This site on a Devosia type II toxin-antitoxin system RelE/ParE family toxin poses a mixed chemical problem. Its helices, strands and loops intersperse charged side chains with nonpolar ones, so a binder must cover greasy patches without stranding charges away from water. The binder here is a nanobody.

Target: MKQRSVILLESAKRDLRDLTIWLAKEVSPAVARRYVDNVQSRIATLHLGAERGTIRDAGRALRVIGILPRTSLVFSVDDSHVYILRVLHGGQLFEFDDGDDQVDP

Starting nanobody: EVQLVESGGGVVQPGGSLRLSCVASRISVSSNAMAWYRQTPGNQRDWLATIISESFTRYADSVKGRFTVSRDNAKNTVYLQMNSLRPEDTALYYCRDYSYGYWGQGTLVTVSS

Folding the sequences together gives this model.
Amino acid sequence: MKQRSVILLESAKRDLRDLTIWLAKEVSPAVARRYVDNVQSRIATLHLGAERGTIRDAGRALRVIGILPRTSLVFSVDDSHVYILRVLHGGQLFEFDDGDDQVDP
Amino acid sequence: EVQLVESGGGVVQPGGSLRLSCVASRISVSSNAMAWYRQTPGNQRDWLATIISESFTRYADSVKGRFTVSRDNAKNTVYLQMNSLRPEDTALYYCRDYSYGYWGQGTLVTVSS
Repeated sequence: MKQRSVILLESAKRDLRDLTIWLAKEVSPAVARRYVDNVQSRIATLHLGAERGTIRDAGRALRVIGILPRTSLVFSVDDSHVYILRVLHGGQLFEFDDGDDQVDP
Repeated sequence: EVQLVESGGGVVQPGGSLRLSCVASRISVSSNAMAWYRQTPGNQRDWLATIISESFTRYADSVKGRFTVSRDNAKNTVYLQMNSLRPEDTALYYCRDYSYGYWGQGTLVTVSS
């Protein structure tokens, strides 16, 4: 299994901050901390076995994986890095390249 | 709101070169995935190139070796260097932000004798 450095892009960092704030307001600070810690633990597991999930990009570089019932990751993988682009929550879907689902069997 | 503005399109002879620019506002090109597309009349937009980091670029087979995507983080700008241009490269060229999915308005490239 190839080891890779996990890098959160600024968009993913912002998603985590927004999720934390939203959960703290909608449920409680304790629930927000526990949930976001779990999300961060799931993200960290991508340092091993990052070539998983459904390829969902026109660029043939982006993958999506559900990590919790309402939380998905959008990420890219190269030989030495995993780049986390988004942390999507609350049924939010990643819509990429509606017209770019081109031939990539 | 995010805005992407492409420029640098024009008329060029076959074998020539052009450099397209995409200036972004309200997002940082250094921290987001960016891509280039093109579209000919009556067709869907075709993906050309993606840049996620200085060491992570990807290209469509049709442009590999001829086109290079890069960025200048200080200017918040993504570039597409197009070399060895062919008449079939004639199209409207679009910049796209992959992180959030925003599109620019496009810049026209015409390759003709």

All structures and binding effects described here are predicted, not measured. Numbering runs sequentially along each chain, without an antibody scheme. Each trial mutates the nanobody and is compared with the reference, the best design so far.

## Trial 1

Binder I52 rests against target Y83, Y98 against target L62, and the S99 backbone hydrogen-bonds to target R86. What does I52->M/Y98->N/S99->Q do?

Prediction: Computed binding goes down sharply, with no reliable pose. Lost nonpolar packing may contribute, but the mutations cannot be separated.

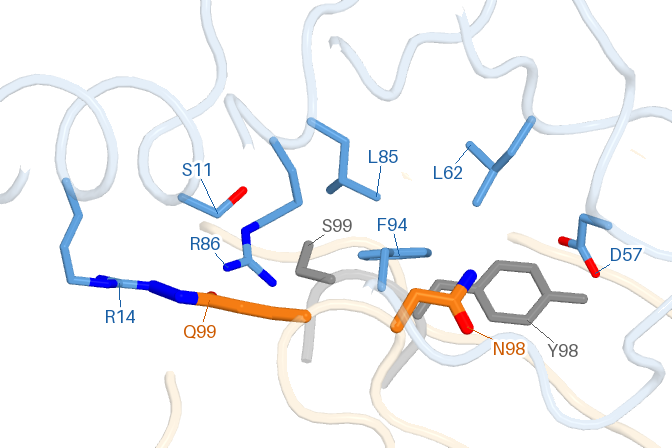
Y98->N/S99->Q near target L62 and R86, with old side chains gray, new ones orange and target residues blue. In every panel, a dashed line is a polar contact in that particular model; some don't hold up in repeat predictions, and the text doesn't count them.

## Trial 2

Binder S55 grazes target D78 and Y83, F56 covers target S76, V77, D78 and Y83, and Y100 meets target S11 and R14. How does S55->G/F56->E/Y100->R fare?

Prediction: Computed binding goes down, and placement is uncertain. Putting like charges beside target D78 and R14 plausibly causes repulsion.

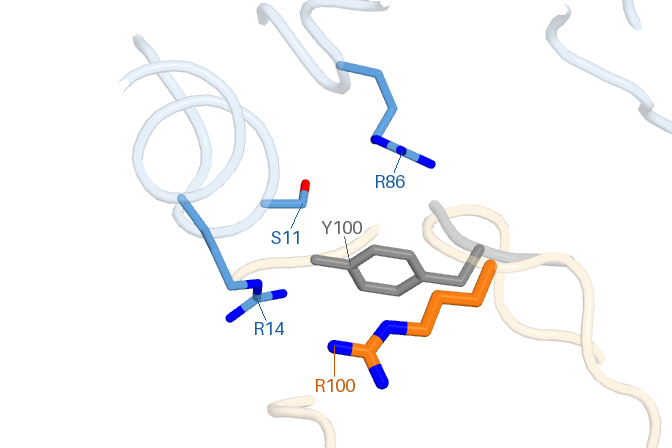
Y100->R laid onto the earlier pose, with target S11, R14 and R86.

## Trial 3

Binder F56 lies beside target D78, and S99 bonds to target R86. What follows from F56->R/S99->A?

Prediction: Computed binding goes far down, leaving no trustworthy pose. Arginine complements aspartate in charge but may fit this strand surface poorly.

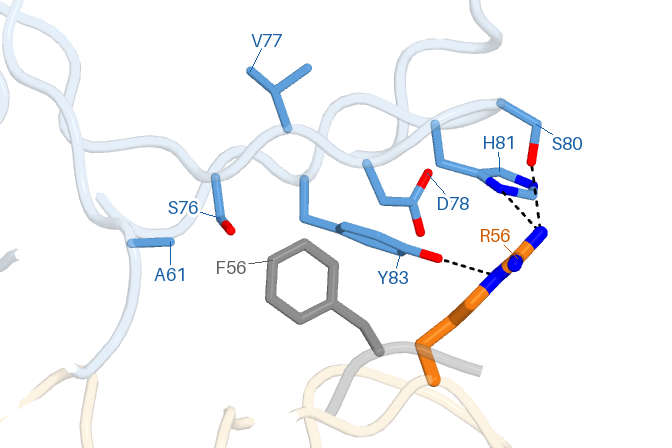
F56->R with target S76, D78 and Y83.

## Trial 4

Binder I52 and F56 share target Y83, while S99 contacts target R86. What about I52->L/F56->R/S99->A?

Prediction: Computed binding goes down, again without a dependable pose. Adding leucine softens the previous loss, for no visible reason.

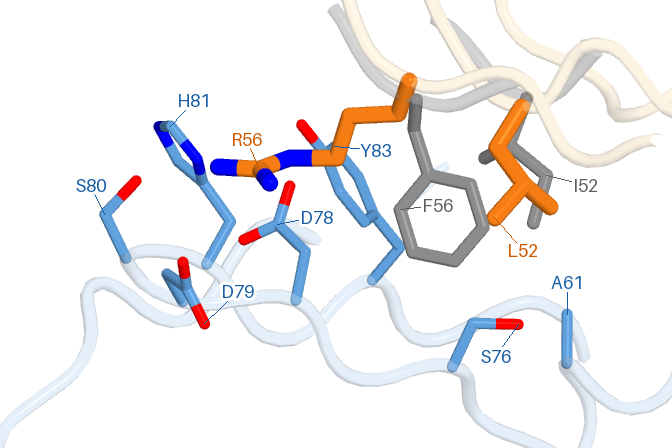
F56->R/I52->L laid onto the earlier pose, with target D78 and Y83.

## Trial 5

Binder S31, in CDR1, brushes target L9 and E10; S55 brushes target D78 and Y83. What does S31->G/S55->T do?

Prediction: Computed binding goes up, and both mutations enter the reference. G31 forms a backbone-to-backbone hydrogen bond with target E10, while T55 stays peripheral. Glycine's flexibility may help, though neither mutation is tested alone.

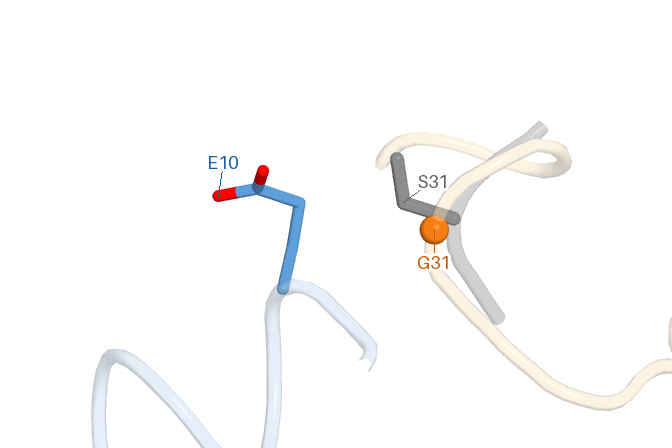
S31->G beside target E10.

## Trial 6

Binder S99 now hydrogen-bonds to target S11 and, through its backbone, target R86. What happens with S99->A alone?

Prediction: Computed binding holds about level, so the reference stays. A99 makes a backbone bond to target R14, and binder Y98 loses its bond to target D57. The hydroxyl seems dispensable, which points to F56->R as the problem in trial 3.

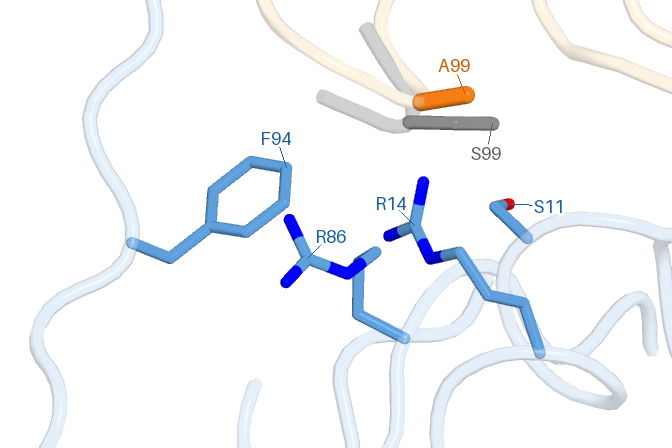
S99->A with target S11, R14 and R86.

## Trial 7

Binder V29 has no lasting target contact, and G31 bonds to the target's E10 backbone. How does V29->I/G31->S fare?

Prediction: Computed binding goes down. S31 keeps the bond and packs against target E10, I29 makes no steady contact, and binder Y98 releases target D57. These contacts do not clearly explain the loss.

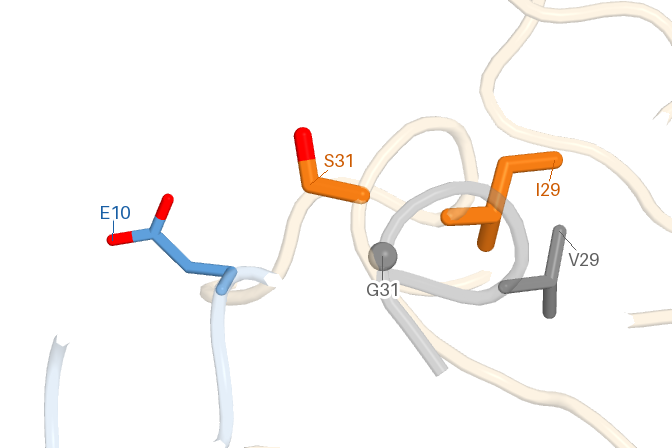
G31->S/V29->I with target E10.

## Trial 8

Binder Y98, in CDR3, hydrogen-bonds to target D57 and leans on target L62 and F94. What does Y98->L do?

Prediction: Up goes computed binding, and L98 joins the reference. It only skims target L85 and F94, so added contact is not the explanation. A smaller nonpolar side chain may sit more easily among these hydrophobic residues.

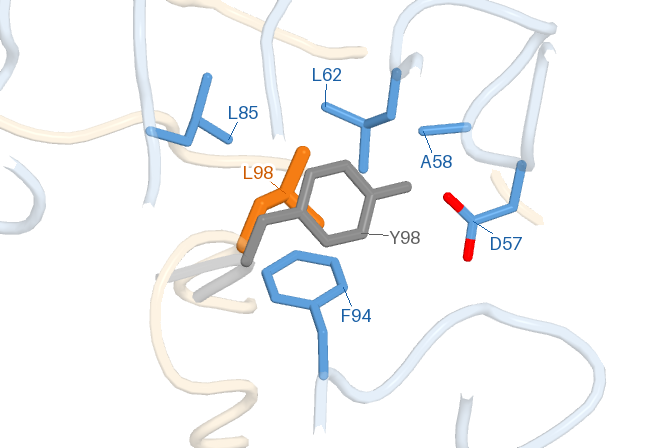
Y98->L with target D57, L62, L85 and F94.

## Trial 9

Binder S28 grazes target E10, G31 bonds to it, and R96 forms salt bridges with target E95 and D97. What follows from S28->P/G31->S/R96->A?

Prediction: Computed binding goes down steeply. The salt bridges and E10 backbone bond vanish, and binder Y37 lets go of target D97. Binder A96, Y37 and L98 pack against target F96, apparently too little to replace the polar contacts.

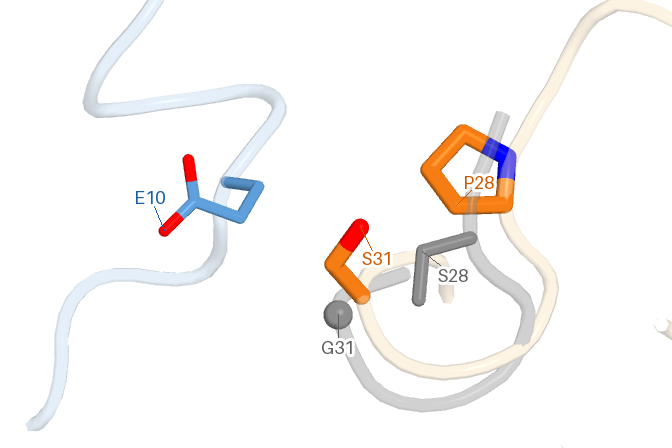
G31->S/S28->P with target E10.

## Trial 10

Binder F56 covers target A61, S76, D78 and Y83; T57 has no steady partner; S99 bonds to target S11 and R86. What about F56->N/T57->I/S99->A?

Prediction: Computed binding goes up, and all three carry forward. N56 hydrogen-bonds to target D78 and packs against Y83, I57 remains unengaged, and A99 keeps the target R86 bond while adding packing. Binder Y37 and R58 gain bonds to target R60 and V77, respectively. A compact, neutral amide may suit this partly polar patch.

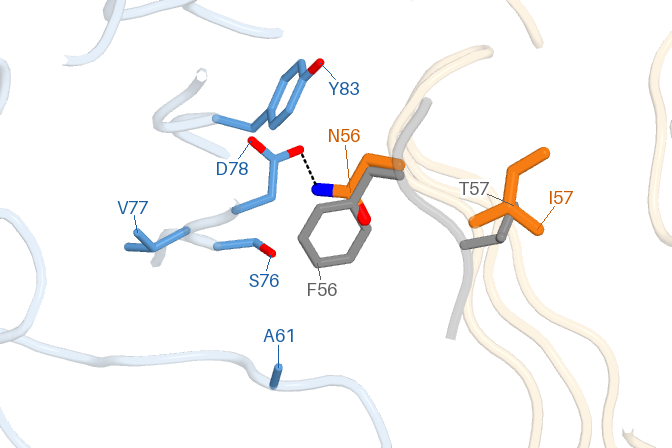
F56->N/T57->I with target S76, D78 and Y83.

## Trial 11

Binder T50 grazes target R60, R58 contacts target A61 and the V77 backbone, and G101 grazes target E95. How does T50->V/R58->N/G101->P fare?

Prediction: The trio sends computed binding up and enters the reference. V50 and N58 both pack against target R60; P101 has no steady contact. Binder Y37 trades target D97 for the F96 backbone, and binder R45 engages target D98. Removing a positive charge near target R60 may help.

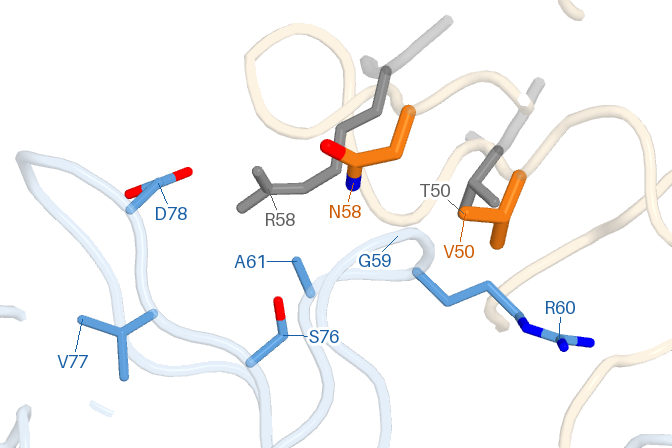
R58->N/T50->V with target R60, A61 and V77.

## Trial 12

Binder N32 hydrogen-bonds to target E10 and S11, A33 rests on target L85, and S53 bonds to target Y83. What does N32->T/A33->N/S53->T do?

Prediction: Computed binding goes down heavily, with no credible pose. These short side chains may fit too closely to tolerate branching or extra bulk.

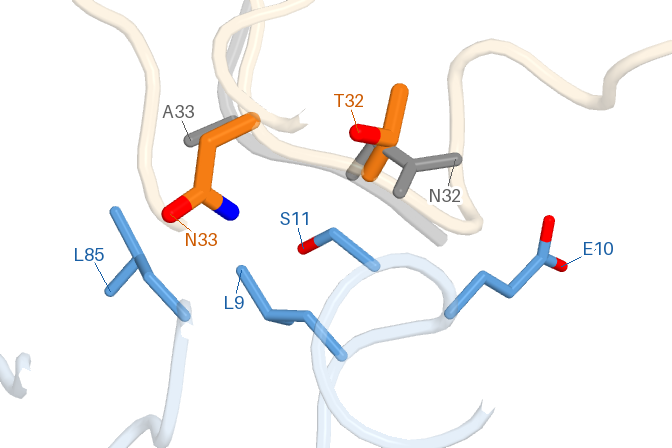
A33->N/N32->T laid onto the earlier pose, with target E10, S11 and L85.

## Trial 13

Binder G31 bonds to target E10, L98 now packs against target R60, L62 and F96, and A99 against target R86. What follows from G31->S/L98->Y/A99->G?

Prediction: Computed binding goes down. S31 retains its bond and Y98 bonds to target R60 and R86, but G99 makes only glancing contact. Binder Y100 loses target S11, and T55 loses target D78. The new bonds probably fail to repay these losses.

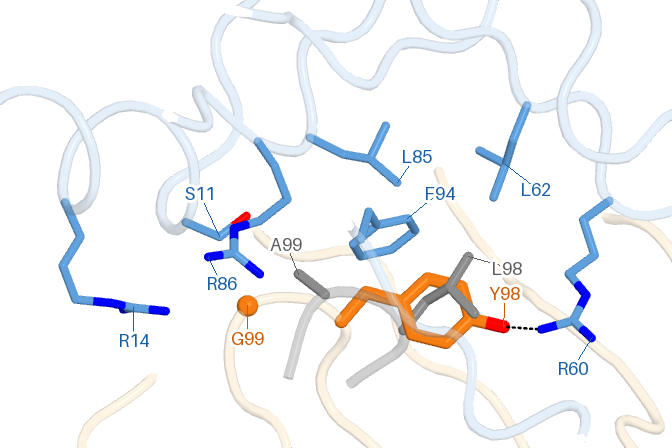
L98->Y/A99->G with target R60, L62 and R86.

## Trial 14

Binder G31 bonds to target E10, N56 now to target S76, and Y100 to the target's S11 backbone while packing against R14. What about G31->T/N56->L/Y100->L?

Prediction: Computed binding goes a long way down. T31 keeps its bond, L56 packs broadly without hydrogen bonding, and L100 merely brushes target R14. Leucine cannot replace the amide's or hydroxyl's bonds, a likely cost.

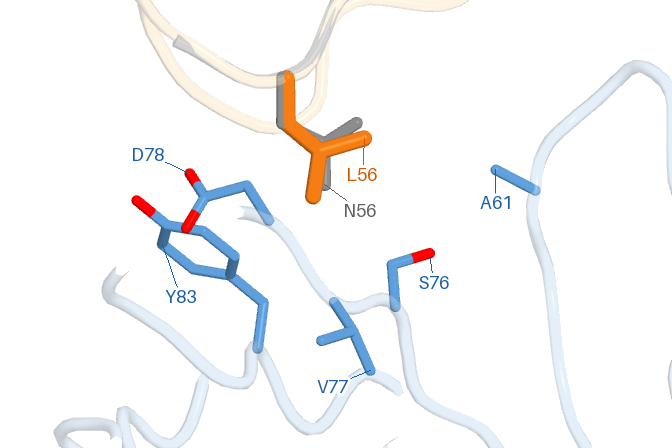
N56->L with target S76, D78 and Y83.

## Trial 15

Binder I52 touches target Y83, A99 target R86, and Y100 target S11 and R14. How does I52->Q/A99->Y/Y100->R fare?

Prediction: Computed binding goes sharply down, and the pose is unresolved. Crowding at 99, polarity at 52 and charge repulsion at 100 are all plausible causes.

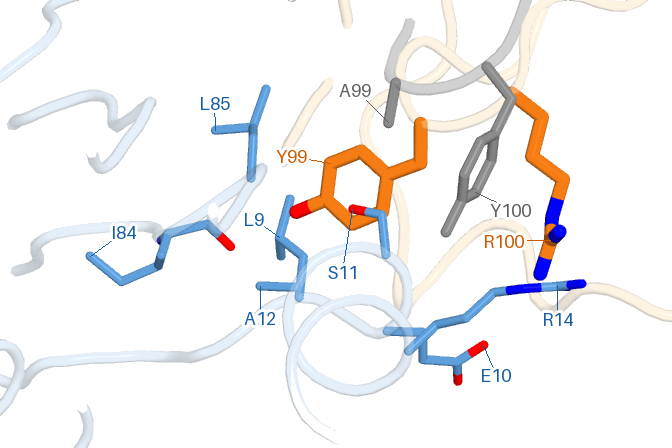
A99->Y/Y100->R laid onto the earlier pose, with target S11 and R14.

## Trial 16

Binder I52 packs against target Y83, and N58 against target R60. What does I52->V/N58->S do?

Prediction: Down goes computed binding, by a wide margin. V52 still meets target Y83, but S58 leaves target R60 and only grazes G59. Shortening both side chains probably loosens the fit.

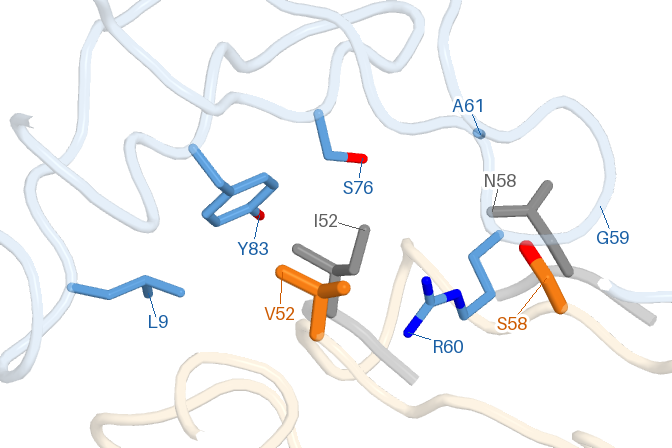
I52->V/N58->S with target G59, R60 and Y83.

## Trial 17

Binder G31, S53 and A99 hydrogen-bond to target E10, Y83 and R86, respectively. What follows from G31->Q/S53->D/A99->I?

Prediction: Computed binding goes far down, with no convincing pose. Each mutation enlarges a small residue, suggesting crowding.

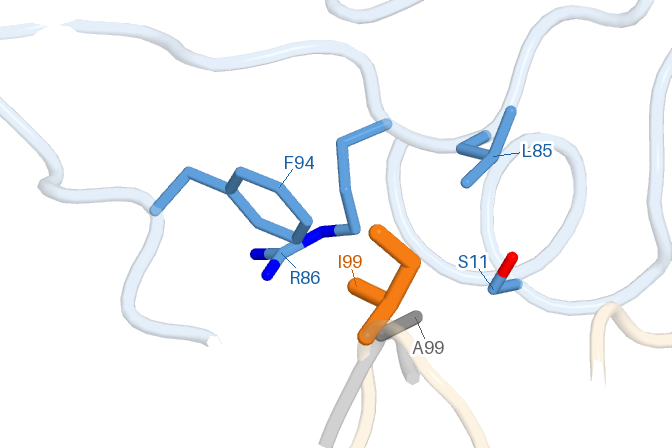
A99->I laid onto the earlier pose, with target S11, L85 and R86.

## The final design

The best design comes from trial 11, with a confidently modelled interface and computed binding far above the start. It carries S31->G/T50->V/S55->T/F56->N/T57->I/R58->N/Y98->L/S99->A/G101->P.

Final nanobody: EVQLVESGGGVVQPGGSLRLSCVASRISVSGNAMAWYRQTPGNQRDWLAVIISETNINYADSVKGRFTVSRDNAKNTVYLQMNSLRPEDTALYYCRDLAYPYWGQGTLVTVSS

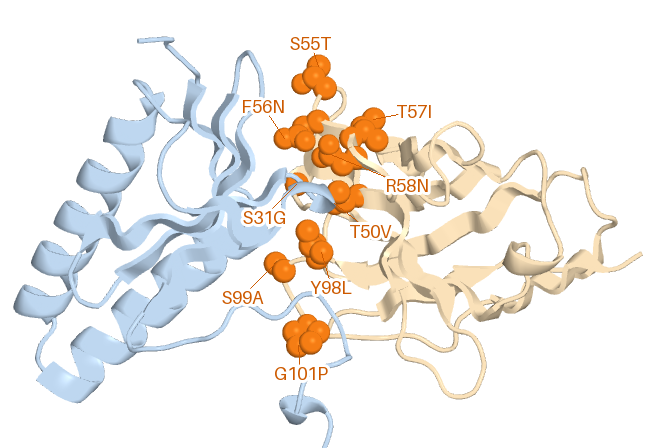
The final complex, target pale blue and binder pale orange, with side chains differing from the start as orange spheres.

## What this target wants

The predictions favor small binder residues at 31, 33, 53 and 99, against target E10, L85, Y83 and R86, respectively. They favor nonpolar packing by I52 on target Y83, V50 on target R60, and L98 on target R60, L62 and F96. Only leucine at 98 is isolated as a gain; the other preferences are largely inferred from grouped mutations.

Neutral hydrogen bonders complete the modelled interface: binder N32 and Y100 at the target's E10 to R14 stretch, and T55 and N56 at target D78 and S76. Binder N58 packs against target R60, while Y37, R45 and R96 hold the target's E95 to D98 loop.

The predictions discourage charge at 56, arginine or leucine at 100, bulk at the small positions, removing R96, and shortening 52 and 58 together.